Student: I'm looking at a patch of DarP, a ribosome maturation protein from Betaproteobacteria, and its chemistry pulls two ways. Lysines and arginines crowd it, asking for acids or other polar partners, but prolines, a leucine and a phenylalanine sit among them, asking for snug, greasy contact. How does one small protein serve both? Here is the target: MKNSPDTTTDLEQELPPSKTKVKKQMHDLQDLGKQLTELPKEKWRALDLPEALLEALADYKRISKFGAQKRQLQYIGKLMREVETGPILAKLDAWNGTSREHTAWLHQVEQWRDRLLEDSAALTTLLAQYPQADAQRLRALIRNALKEKELAKPPKSCREIFQLLREIIPAP
And here is the 79-residue binder we start from: MSKWIKEWLSIGRRLAKKIEDEELREGFLKFLDDVEKEIKKAGNDANVDKSKLDILALEFKSIYMISPTKLFEKMQKES

Predicted structure:
């Protein structure tokens, strides 16, 4: 009685897209178009966009009424059908990756600063990784930062440790 | 640059004068200057590169251990 048609799953990938899949693809294009409207205009140049799309994006930035904005986004989404989206997605990913790398670097510097103040062995570990760092200066700054924290003073030495670590740990 | 952004910058600079911590005060003033430069570079508010402003705010928070927004709010309440 039990039929098990699940063995046909791999064959479905070769079938034409369903109506639901086409509707999802259109929604994805509208979302991508919305992302383009949120970019500064100078970044549009890097995307090699057709003239009609550039005009539609510029028009969108001039619309203030919500209903007209929604209709303009739908129009932009339709224009996106005629554009190769792969290169656009690759460029957006590259820009996001650069931002994520910079953020990760700042967090790495923050983590080292915090470790230097909380773990007496951290300086030795840092110097093993970055032998050009000025050990004597860092040791003095750590001592002063701990004293400033204990006395509830402005954390001048802690800020200076951060700045010095930014010079020591290479940015991406 | 819109009138409300110009007003926001003006208020921030006045609040900065009340910051007793000299390094924080100078850092906040530099942050406001850098934000103004980015907005002016864009020509109008709609063209501002928001990712660059976010990076400026993150760098400030990383150095001074307080976000510019939180510092602004703190100084408004204390003034």
């Amino acid at each position: 009685m039990k039929n098990s048609p699940d063995t046909t799953t791999d064959l479905e990938q070769e079938l034409p897209p369903s109506k639901t899949k086409v509707k999802k693809q259109m929604h994805d294009l509208q979302d991508l178009g919305k992302q383009l409207t949120e970019l500064p205009k100078e970044k549009w140049r890097a995307l090699d966009l057709p003239e009609a799309l550039l005009e539609a994006l510029a028009d969108y930035k001039r619309i203030s009424k919500f209903g007209a904005q929604k209709r303009q986004l739908q129009y932009i989404g339709k224009l996106m059908r005629e554009v190769e989206t792969g290169p656009i997605l690759a460029k957006l990913d590259a820009w996001n990756g650069t931002s994520r790398e910079h953020t990760a670097w700042l967090h790495q510097v923050e983590q080292w600063r915090d470790r230097l103040l909380e773990d007496s062995a951290a300086l030795t570990t840092l110097l093993a990784q970055y032998p050009q760092a000025d050990a004597q200066r860092l040791r003095a700054l750590i001592r002063n930062a701990l004293k400033e924290k204990e006395l509830a003073k402005p954390p001048k030495s802690c800020r200076e440790i951060f700045q010095l670590l930014r010079e020591i740990i290479p940015a991406p | 640059m819109s009138k409300w952004i110009k007003e926001w910058l003006s208020i921030g600079r006045r609040l900065a004068k009340k910051i007793e911590d000299e390094e924080l005060r100078e850092g906040f003033l530099k942050f406001l200057d850098d934000v103004e430069k980015e907005i002016k570079k864009a020509g109008n508010d709609a063209n501002v590169d928001k990712s660059k402003l976010d990076i400026l705010a993150l760098e400030f928070k990383s150095i001074y251990m307080i976000s510019p927004t939180k510092l602004f709010e703190k100084m408004q309440k204390e003034s």

Tutor: By testing edits one step at a time, each against the best design so far, the baseline. Nothing here is measured: the structures are modelled, and each effect is judged by comparing predicted interfaces. Whether any of these designs really binds is unknown. In the starting model, the binder's third helix lies along the target's His102, Leu106, Glu110 and Phe162, while its second helix and loops meet basic residues such as Lys43, Lys156 and Arg159.

Student: Start with S51T. The binder's Ser51, on helix 3, only grazes the target's Lys43. How would you rate this edit as a change to predicted binding?

Tutor: Neutral, most likely. Thr51 brushes the target's Ser99 instead of Lys43, one faint contact for another. The extra methyl is probably too small a change to matter. The baseline stays as it is.

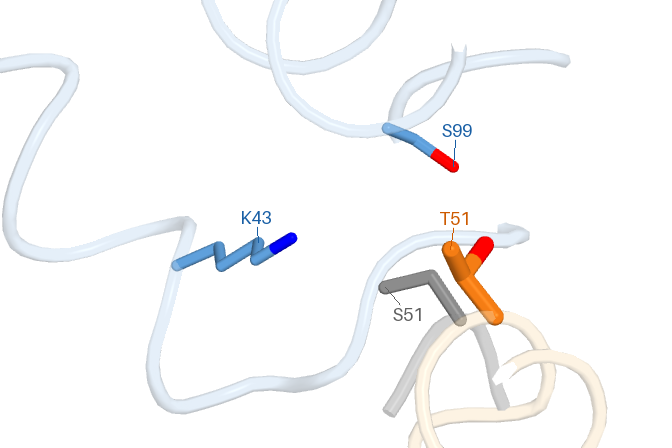
Close-up of S51T, with the old side chain in gray, the new one in orange and the target's Lys43 and Ser99 in blue. Dashes in these pictures mark polar contacts in a single prediction; the text follows the consensus of the predictions, so the two can differ.

Student: Next, A46S/S62N. The binder's Ala46, in a loop, lightly touches the target's Lys61. Ser62, on helix 3, hydrogen-bonds to Glu110 and packs against Glu110 and Phe162, while its backbone hydrogen-bonds to Arg113. Would you keep this variant or drop it?

Tutor: Drop it; predicted binding suffers badly. The model no longer settles on a trustworthy placement, so there are no new contacts to read. Asparagine is bulkier than serine, which may crowd a close-packed spot, but the two edits came together and neither can be blamed alone.

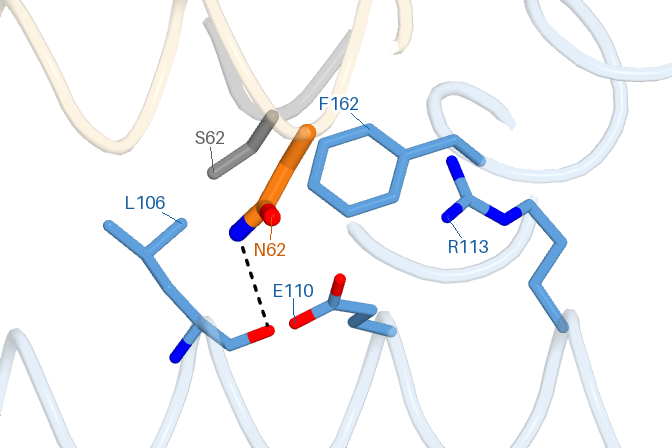
Close-up of S62N from the A46S/S62N variant, with the target's Leu106, Glu110, Arg113 and Phe162.

Student: Now N47G. The binder's Asn47 sits in the loop before helix 3 and makes light contact with the target's Pro40, Lys41 and Lys61. Does losing that side chain improve the predicted fit?

Tutor: No, predicted binding is unchanged. Gly47 still lies lightly against Pro40 and Lys41, and only the touch on Lys61 goes. The asparagine side chain was probably contributing little here. The baseline stands.

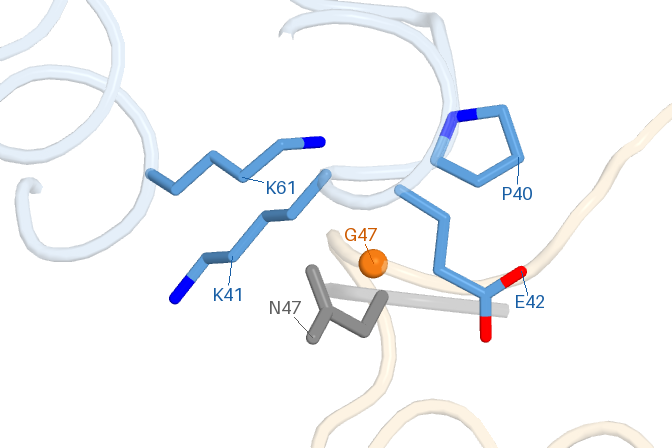
Close-up of N47G, with the target's Pro40, Lys41, Glu42 and Lys61.

Student: Then a foursome, L24V/A46N/V48D/E59D. The binder's Leu24, on helix 2, grazes Arg159, and Ala46 grazes Lys61. Val48, in the loop, has no steady target contact. Glu59, on helix 3, hydrogen-bonds to the target's His102 and packs on Leu106. Does the set weaken or strengthen the predicted grip?

Tutor: It weakens it, by a large margin in the predictions. The modelled complex loses its definition, so the new side chains can't be assigned partners. Glu59 had the most to lose, yet aspartate keeps the negative charge. The contacts don't say which of the four does the damage, and the baseline is unchanged.

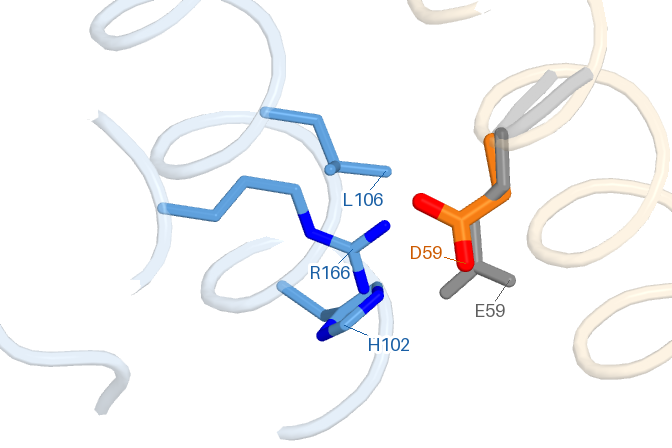
Close-up of E59D from the L24V/A46N/V48D/E59D variant, with the target's His102, Leu106 and Arg166.

Student: What about I55D/E59R? The binder's Ile55 packs on His102 one helical turn before Glu59, which bonds to the same histidine and rests on Leu106. Is predicted binding worse or better?

Tutor: Worse, and heavily so. No dependable arrangement comes out of the model. One edit puts a charge where a greasy side chain packed, and the other turns an acid into a base on a target already rich in positive charge. Either could plausibly hurt, but the pair can't be separated.

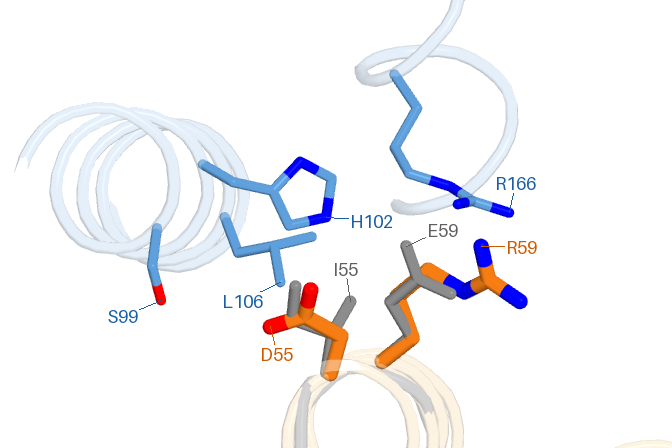
Close-up of I55D/E59R laid onto the earlier design's pose, with the target's Ser99, His102, Leu106 and Arg166.

Student: So take position 59 alone, with E59K. The old glutamate has its hydrogen bond to the target's His102 and its packing on Leu106. How do you rate the edit?

Tutor: Harmful, most likely, with a large predicted loss. This time a single edit is responsible. The model can't place the complex with confidence once Lys59 is in. The likely reason is charge: lysine swaps a negative group for a positive one. The baseline keeps Glu59.

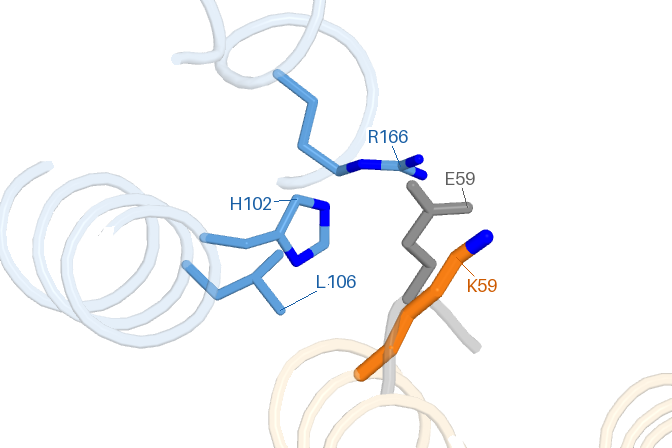
Close-up of E59K, with the target's His102, Leu106 and Arg166.

Student: Over to the other edge, with E23F/Y64F. The binder's Glu23, on helix 2, packs on the target's Lys156 and forms a salt bridge with Arg159. Tyr64, near the end of helix 3, packs on Arg159 too. Keep the variant or drop it?

Tutor: Drop it; predicted binding falls sharply, and the docking becomes uncertain. Phenylalanine at 23 can't form a salt bridge or a side-chain hydrogen bond with Arg159, which may be the cost. Y64F is gentler, since it keeps the aromatic ring and loses only the hydroxyl, but the step doesn't test it separately.

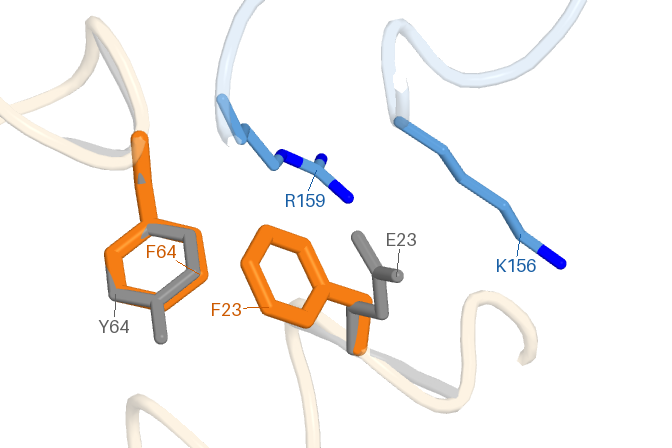
Close-up of E23F/Y64F laid onto the earlier design's pose, with the target's Lys156 and Arg159.

Student: Another foursome: V48L/E59D/S62T/Y64T. Val48 has no steady partner. Glu59 holds His102 and Leu106, Ser62 sits against Glu110 and Phe162 with its backbone bonded to Arg113, and Tyr64 covers Arg159. Does this improve the predicted fit?

Tutor: No, predicted binding worsens greatly, and the model gives no reliable pose. Y64T removes an aromatic ring that lay on Arg159, which is one plausible loss. Still, three contacting positions change at once, so the blame stays shared. We return to the same baseline.

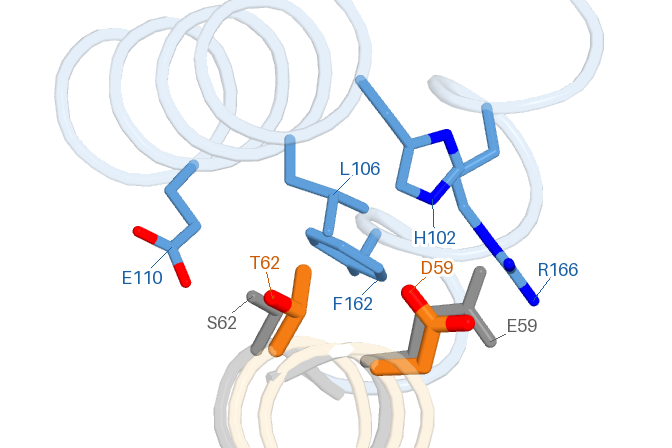
Close-up of E59D and S62T from the V48L/E59D/S62T/Y64T variant, laid onto the earlier design's pose, with the target's His102, Leu106, Glu110, Phe162 and Arg166.

Student: Now D21I/L24W. The binder's Asp21, in the loop leading into helix 2, packs on the target's Pro154 and forms a salt bridge with Arg159. Leu24 just reaches Arg159. Does the pair weaken or strengthen the predicted grip?

Tutor: Weakens it, again by a wide predicted margin, with the interface left unresolved. Isoleucine has no charge to offer Arg159, so the lost salt bridge is a reasonable suspect. The much larger tryptophan at 24 is another, and nothing here tells them apart.

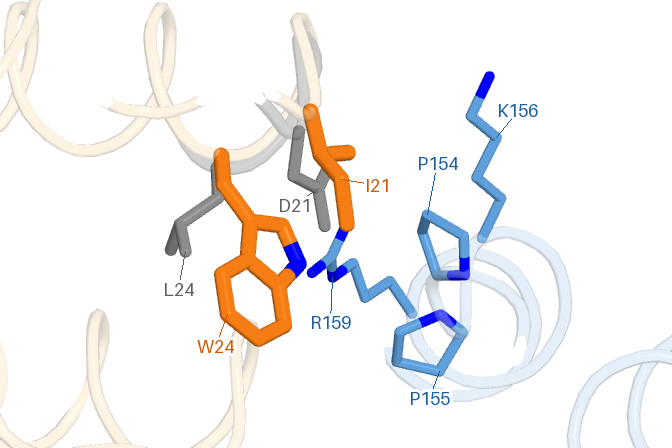
Close-up of D21I/L24W laid onto the earlier design's pose, with the target's Pro154, Pro155, Lys156 and Arg159.

Student: Next comes E59P/S62E/I63P/Y64T, all on helix 3. Besides the contacts of Glu59, Ser62 and Tyr64 we've covered, the binder's Ile63 packs on the target's Phe162 and Gln163. Is predicted binding worse or better?

Tutor: Worse, by a lot, and the model finds no stable answer for the complex. Prolines generally disrupt helices, and this set puts two into the helix that carries much of the interface. That is a likely contributor, though S62E and Y64T change contact positions as well.

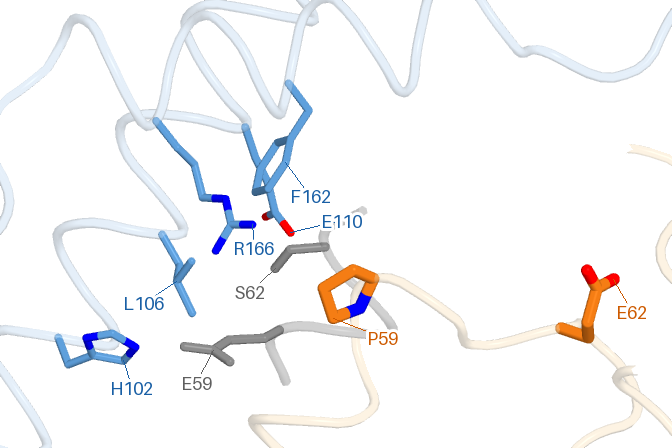
Close-up of E59P and S62E from the E59P/S62E/I63P/Y64T variant, laid onto the earlier design's pose, with the target's His102, Leu106, Glu110, Phe162 and Arg166.

Student: Then E23H/I63V. Glu23 has its salt bridge to Arg159 and its packing on Lys156, and Ile63 has its packing on Phe162 and Gln163. How would you rate this one?

Tutor: Harmful, most likely, and strongly so in the predictions. The pose is lost once more. Histidine gives up glutamate's negative charge, and valine is slightly smaller than isoleucine, but the contacts don't show which change matters. The baseline is still the starting design.

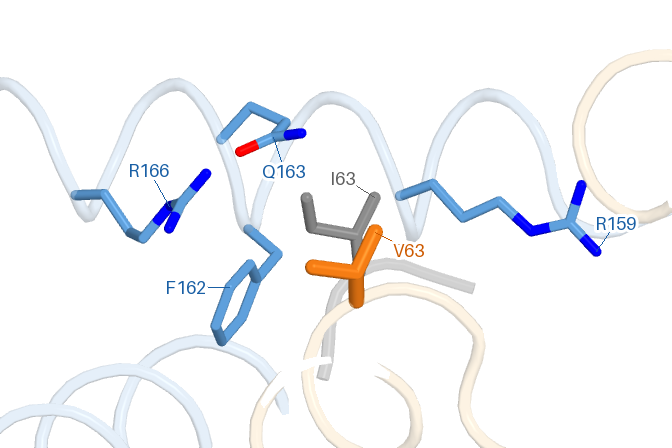
Close-up of I63V from the E23H/I63V variant, with the target's Arg159, Phe162, Gln163 and Arg166.

Student: N47G returns with a partner, as N47G/L58R. Asn47 lightly touches Pro40, Lys41 and Lys61. The binder's Leu58, on helix 3, packs on the target's Thr103 and Leu106. Keep it or drop it?

Tutor: Either way; predicted binding doesn't shift. Arg58 gives up Leu106 but packs on Thr103 and hydrogen-bonds to it, and Gly47 still lightly touches Pro40 and Lys61. The new polar contact may make up for the lost greasy one. With no gain, the baseline isn't replaced.

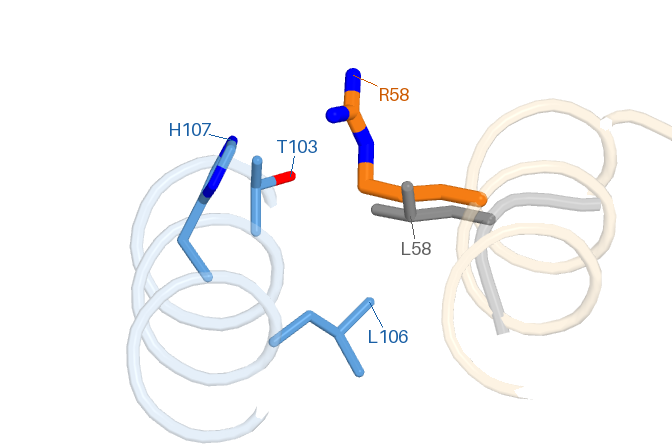
Close-up of L58R from the N47G/L58R variant, with the target's Thr103, Leu106 and His107.

Student: Back to position 51, with S51Q. Ser51 barely reaches Lys43, and threonine there left things level. Does glutamine improve the predicted fit?

Tutor: Yes, predicted binding improves. Gln51 hydrogen-bonds to the target's Asn96 and packs on Ser99. The binder's Asp49 loses its salt bridge with Lys43 in this model, yet the balance is still favorable. Glutamine is longer than serine or threonine and still polar, which probably lets it reach a partner they miss. S51Q carries forward as the new baseline.

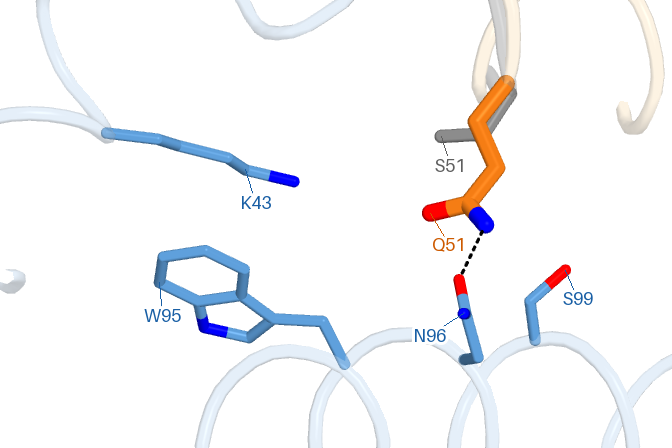
Close-up of S51Q, with the target's Lys43, Trp95, Asn96 and Ser99.

Student: On that baseline, E59D by itself. Glu59 still hydrogen-bonds to His102 and packs on Leu106. Does the shorter acid weaken or strengthen the predicted grip?

Tutor: Neither; the predicted grip is essentially unchanged. Asp59 keeps the bond to His102 but no longer packs on Leu106, while the Asp49 to Lys43 salt bridge reappears. Keeping the acid probably matters more than its length. The baseline retains Glu59.

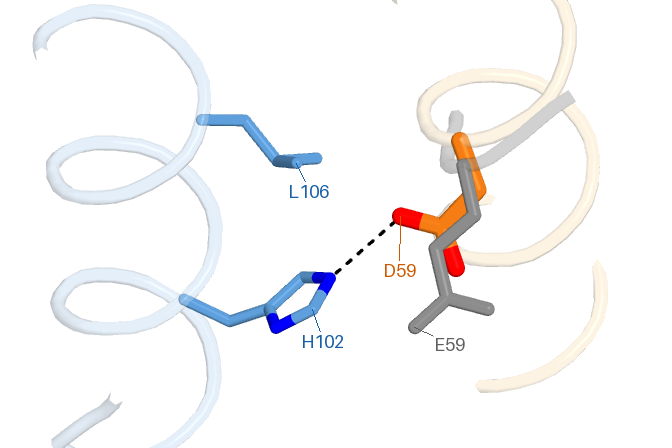
Close-up of E59D on its own, with the target's His102 and Leu106.

Student: Now E23L alone. Glu23 packs on Lys156 and pairs with Arg159. Is predicted binding worse or better?

Tutor: Worse, with a large predicted drop and no confident placement left. Leucine can be greasy against Lys156, but it has neither charge nor hydrogen-bonding group for Arg159, which is the likely problem. The baseline holds.

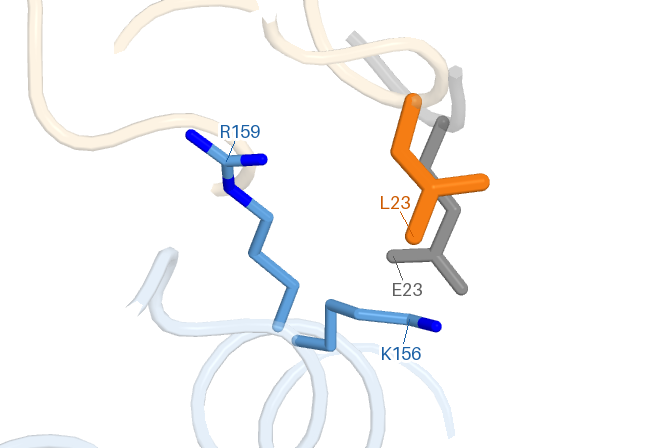
Close-up of E23L, with the target's Lys156 and Arg159.

Student: D49L/E59N next. In this baseline the binder's Asp49, just before helix 3, packs on the target's Pro40, and Glu59 has its usual His102 and Leu106 contacts. How do you rate the pair?

Tutor: Harmful, most likely, and severely by prediction. The modelled interface falls apart. Both edits remove a negative charge facing a basic target, which may be the common thread, but the step can't say how much each one costs.

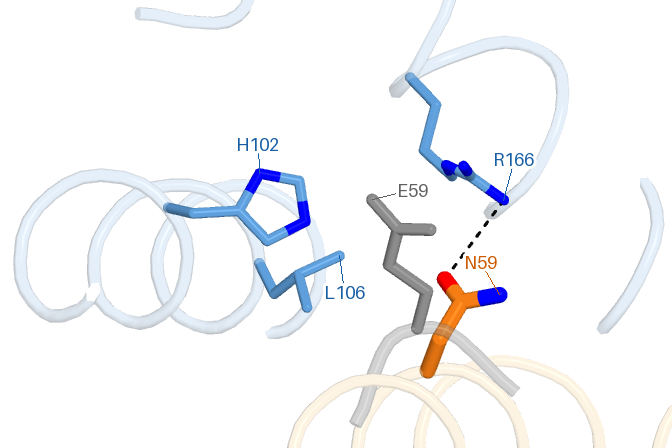
Close-up of E59N from the D49L/E59N variant, with the target's His102, Leu106 and Arg166.

Student: E23Q/N44D, then. Glu23 has the Arg159 salt bridge and the Lys156 packing, while the binder's Asn44, in the long loop, has no steady target contact. Keep it or drop it?

Tutor: Keep it; predicted binding improves. Gln23 still packs on Lys156 and trades the salt bridge for a hydrogen bond to Arg159. Asp44 gains no steady contact. Glutamine's polar side chain probably explains why 23 tolerates the loss of charge, but the contacts don't explain the gain itself, and N44D may share in it. Both edits join the baseline.

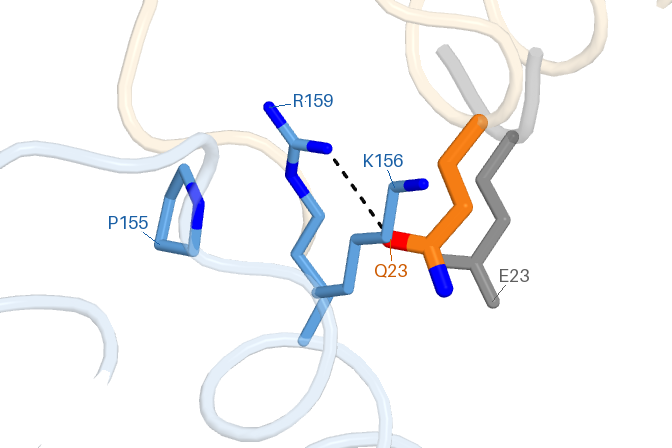
Close-up of E23Q from the E23Q/N44D variant, with the target's Pro155, Lys156 and Arg159.

Student: And A46I/L58A/I63Q/M75L? In this baseline Ala46 packs on Lys61 and its backbone hydrogen-bonds there. Leu58 packs on Thr103 and Leu106, Ile63 on Phe162 and Gln163, and Met75, on helix 4, touches nothing steadily. Does the set improve the predicted fit?

Tutor: Yes, predicted binding improves. Ile46 still packs on Lys61 but loses the backbone bond. Ala58 only skims Leu106, and Leu75 remains without a steady contact. Gln63 keeps Phe162 and hydrogen-bonds to the backbone of Arg159, a polar link isoleucine can't make. Nearby, the binder's Asp45 now packs on Lys41 and Lys61 and bonds to Lys41's backbone, while Asn47 and Asp49 give up their contacts with Pro40. The gain belongs to the set. All four edits carry forward.

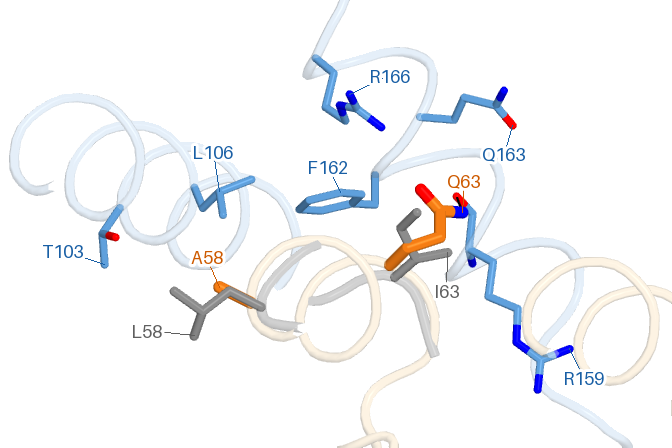
Close-up of L58A and I63Q from the A46I/L58A/I63Q/M75L variant, with the target's Thr103, Leu106, Arg159, Phe162, Gln163 and Arg166.

Student: Where does that leave us?

Tutor: That was the last step, so this baseline is the overall best. It is predicted to be far better than the start, with a confident modelled interface, and carries S51Q, E23Q/N44D and A46I/L58A/I63Q/M75L: MSKWIKEWLSIGRRLAKKIEDEQLREGFLKFLDDVEKEIKKAGDDINVDKQKLDILAAEFKSQYMISPTKLFEKLQKES

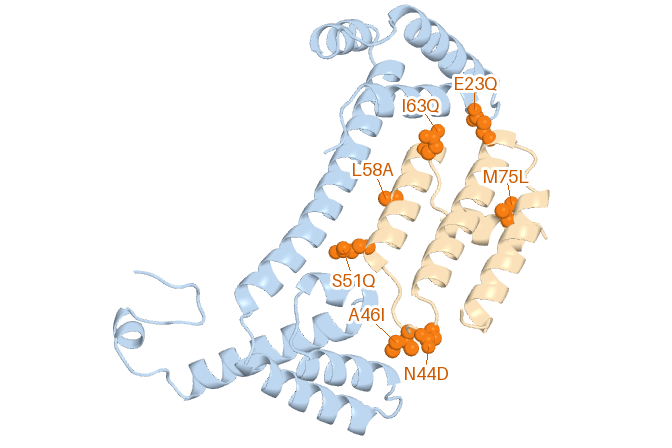
The whole final complex, with the target in pale blue, the binder in pale orange and the side chains that differ from the start as orange spheres.

Student: So what does this target want from a binder?

Tutor: The predictions favor an acid at 59, where Glu or Asp can bond to the target's His102; lysine alone is costly there. At 23 they favor a polar side chain that can hydrogen-bond to Arg159. Glutamine does well there alongside N44D, while leucine alone fails. At 51 they favor a long polar reach to Asn96, which glutamine has and threonine lacks.

Some advice is less certain. Glutamine at 63 and isoleucine at 46 appear only in a winning group. Asp21 and Asp49 pair with Arg159 and Lys43 in the final model, Ile55 packs on His102, Ser62 sits against Glu110 and Phe162, and Tyr64 covers Arg159. Replacements at these five appear only in losing groups, so keeping them is prudent rather than proven. Positions 58 and 47 look forgiving: 58 accepts arginine or alanine in company, and 47 accepts glycine.

What the predictions warn against most clearly is a base at 59 or a purely greasy side chain at 23. Prolines within helix 3 look risky too, though they were only tried in a crowd.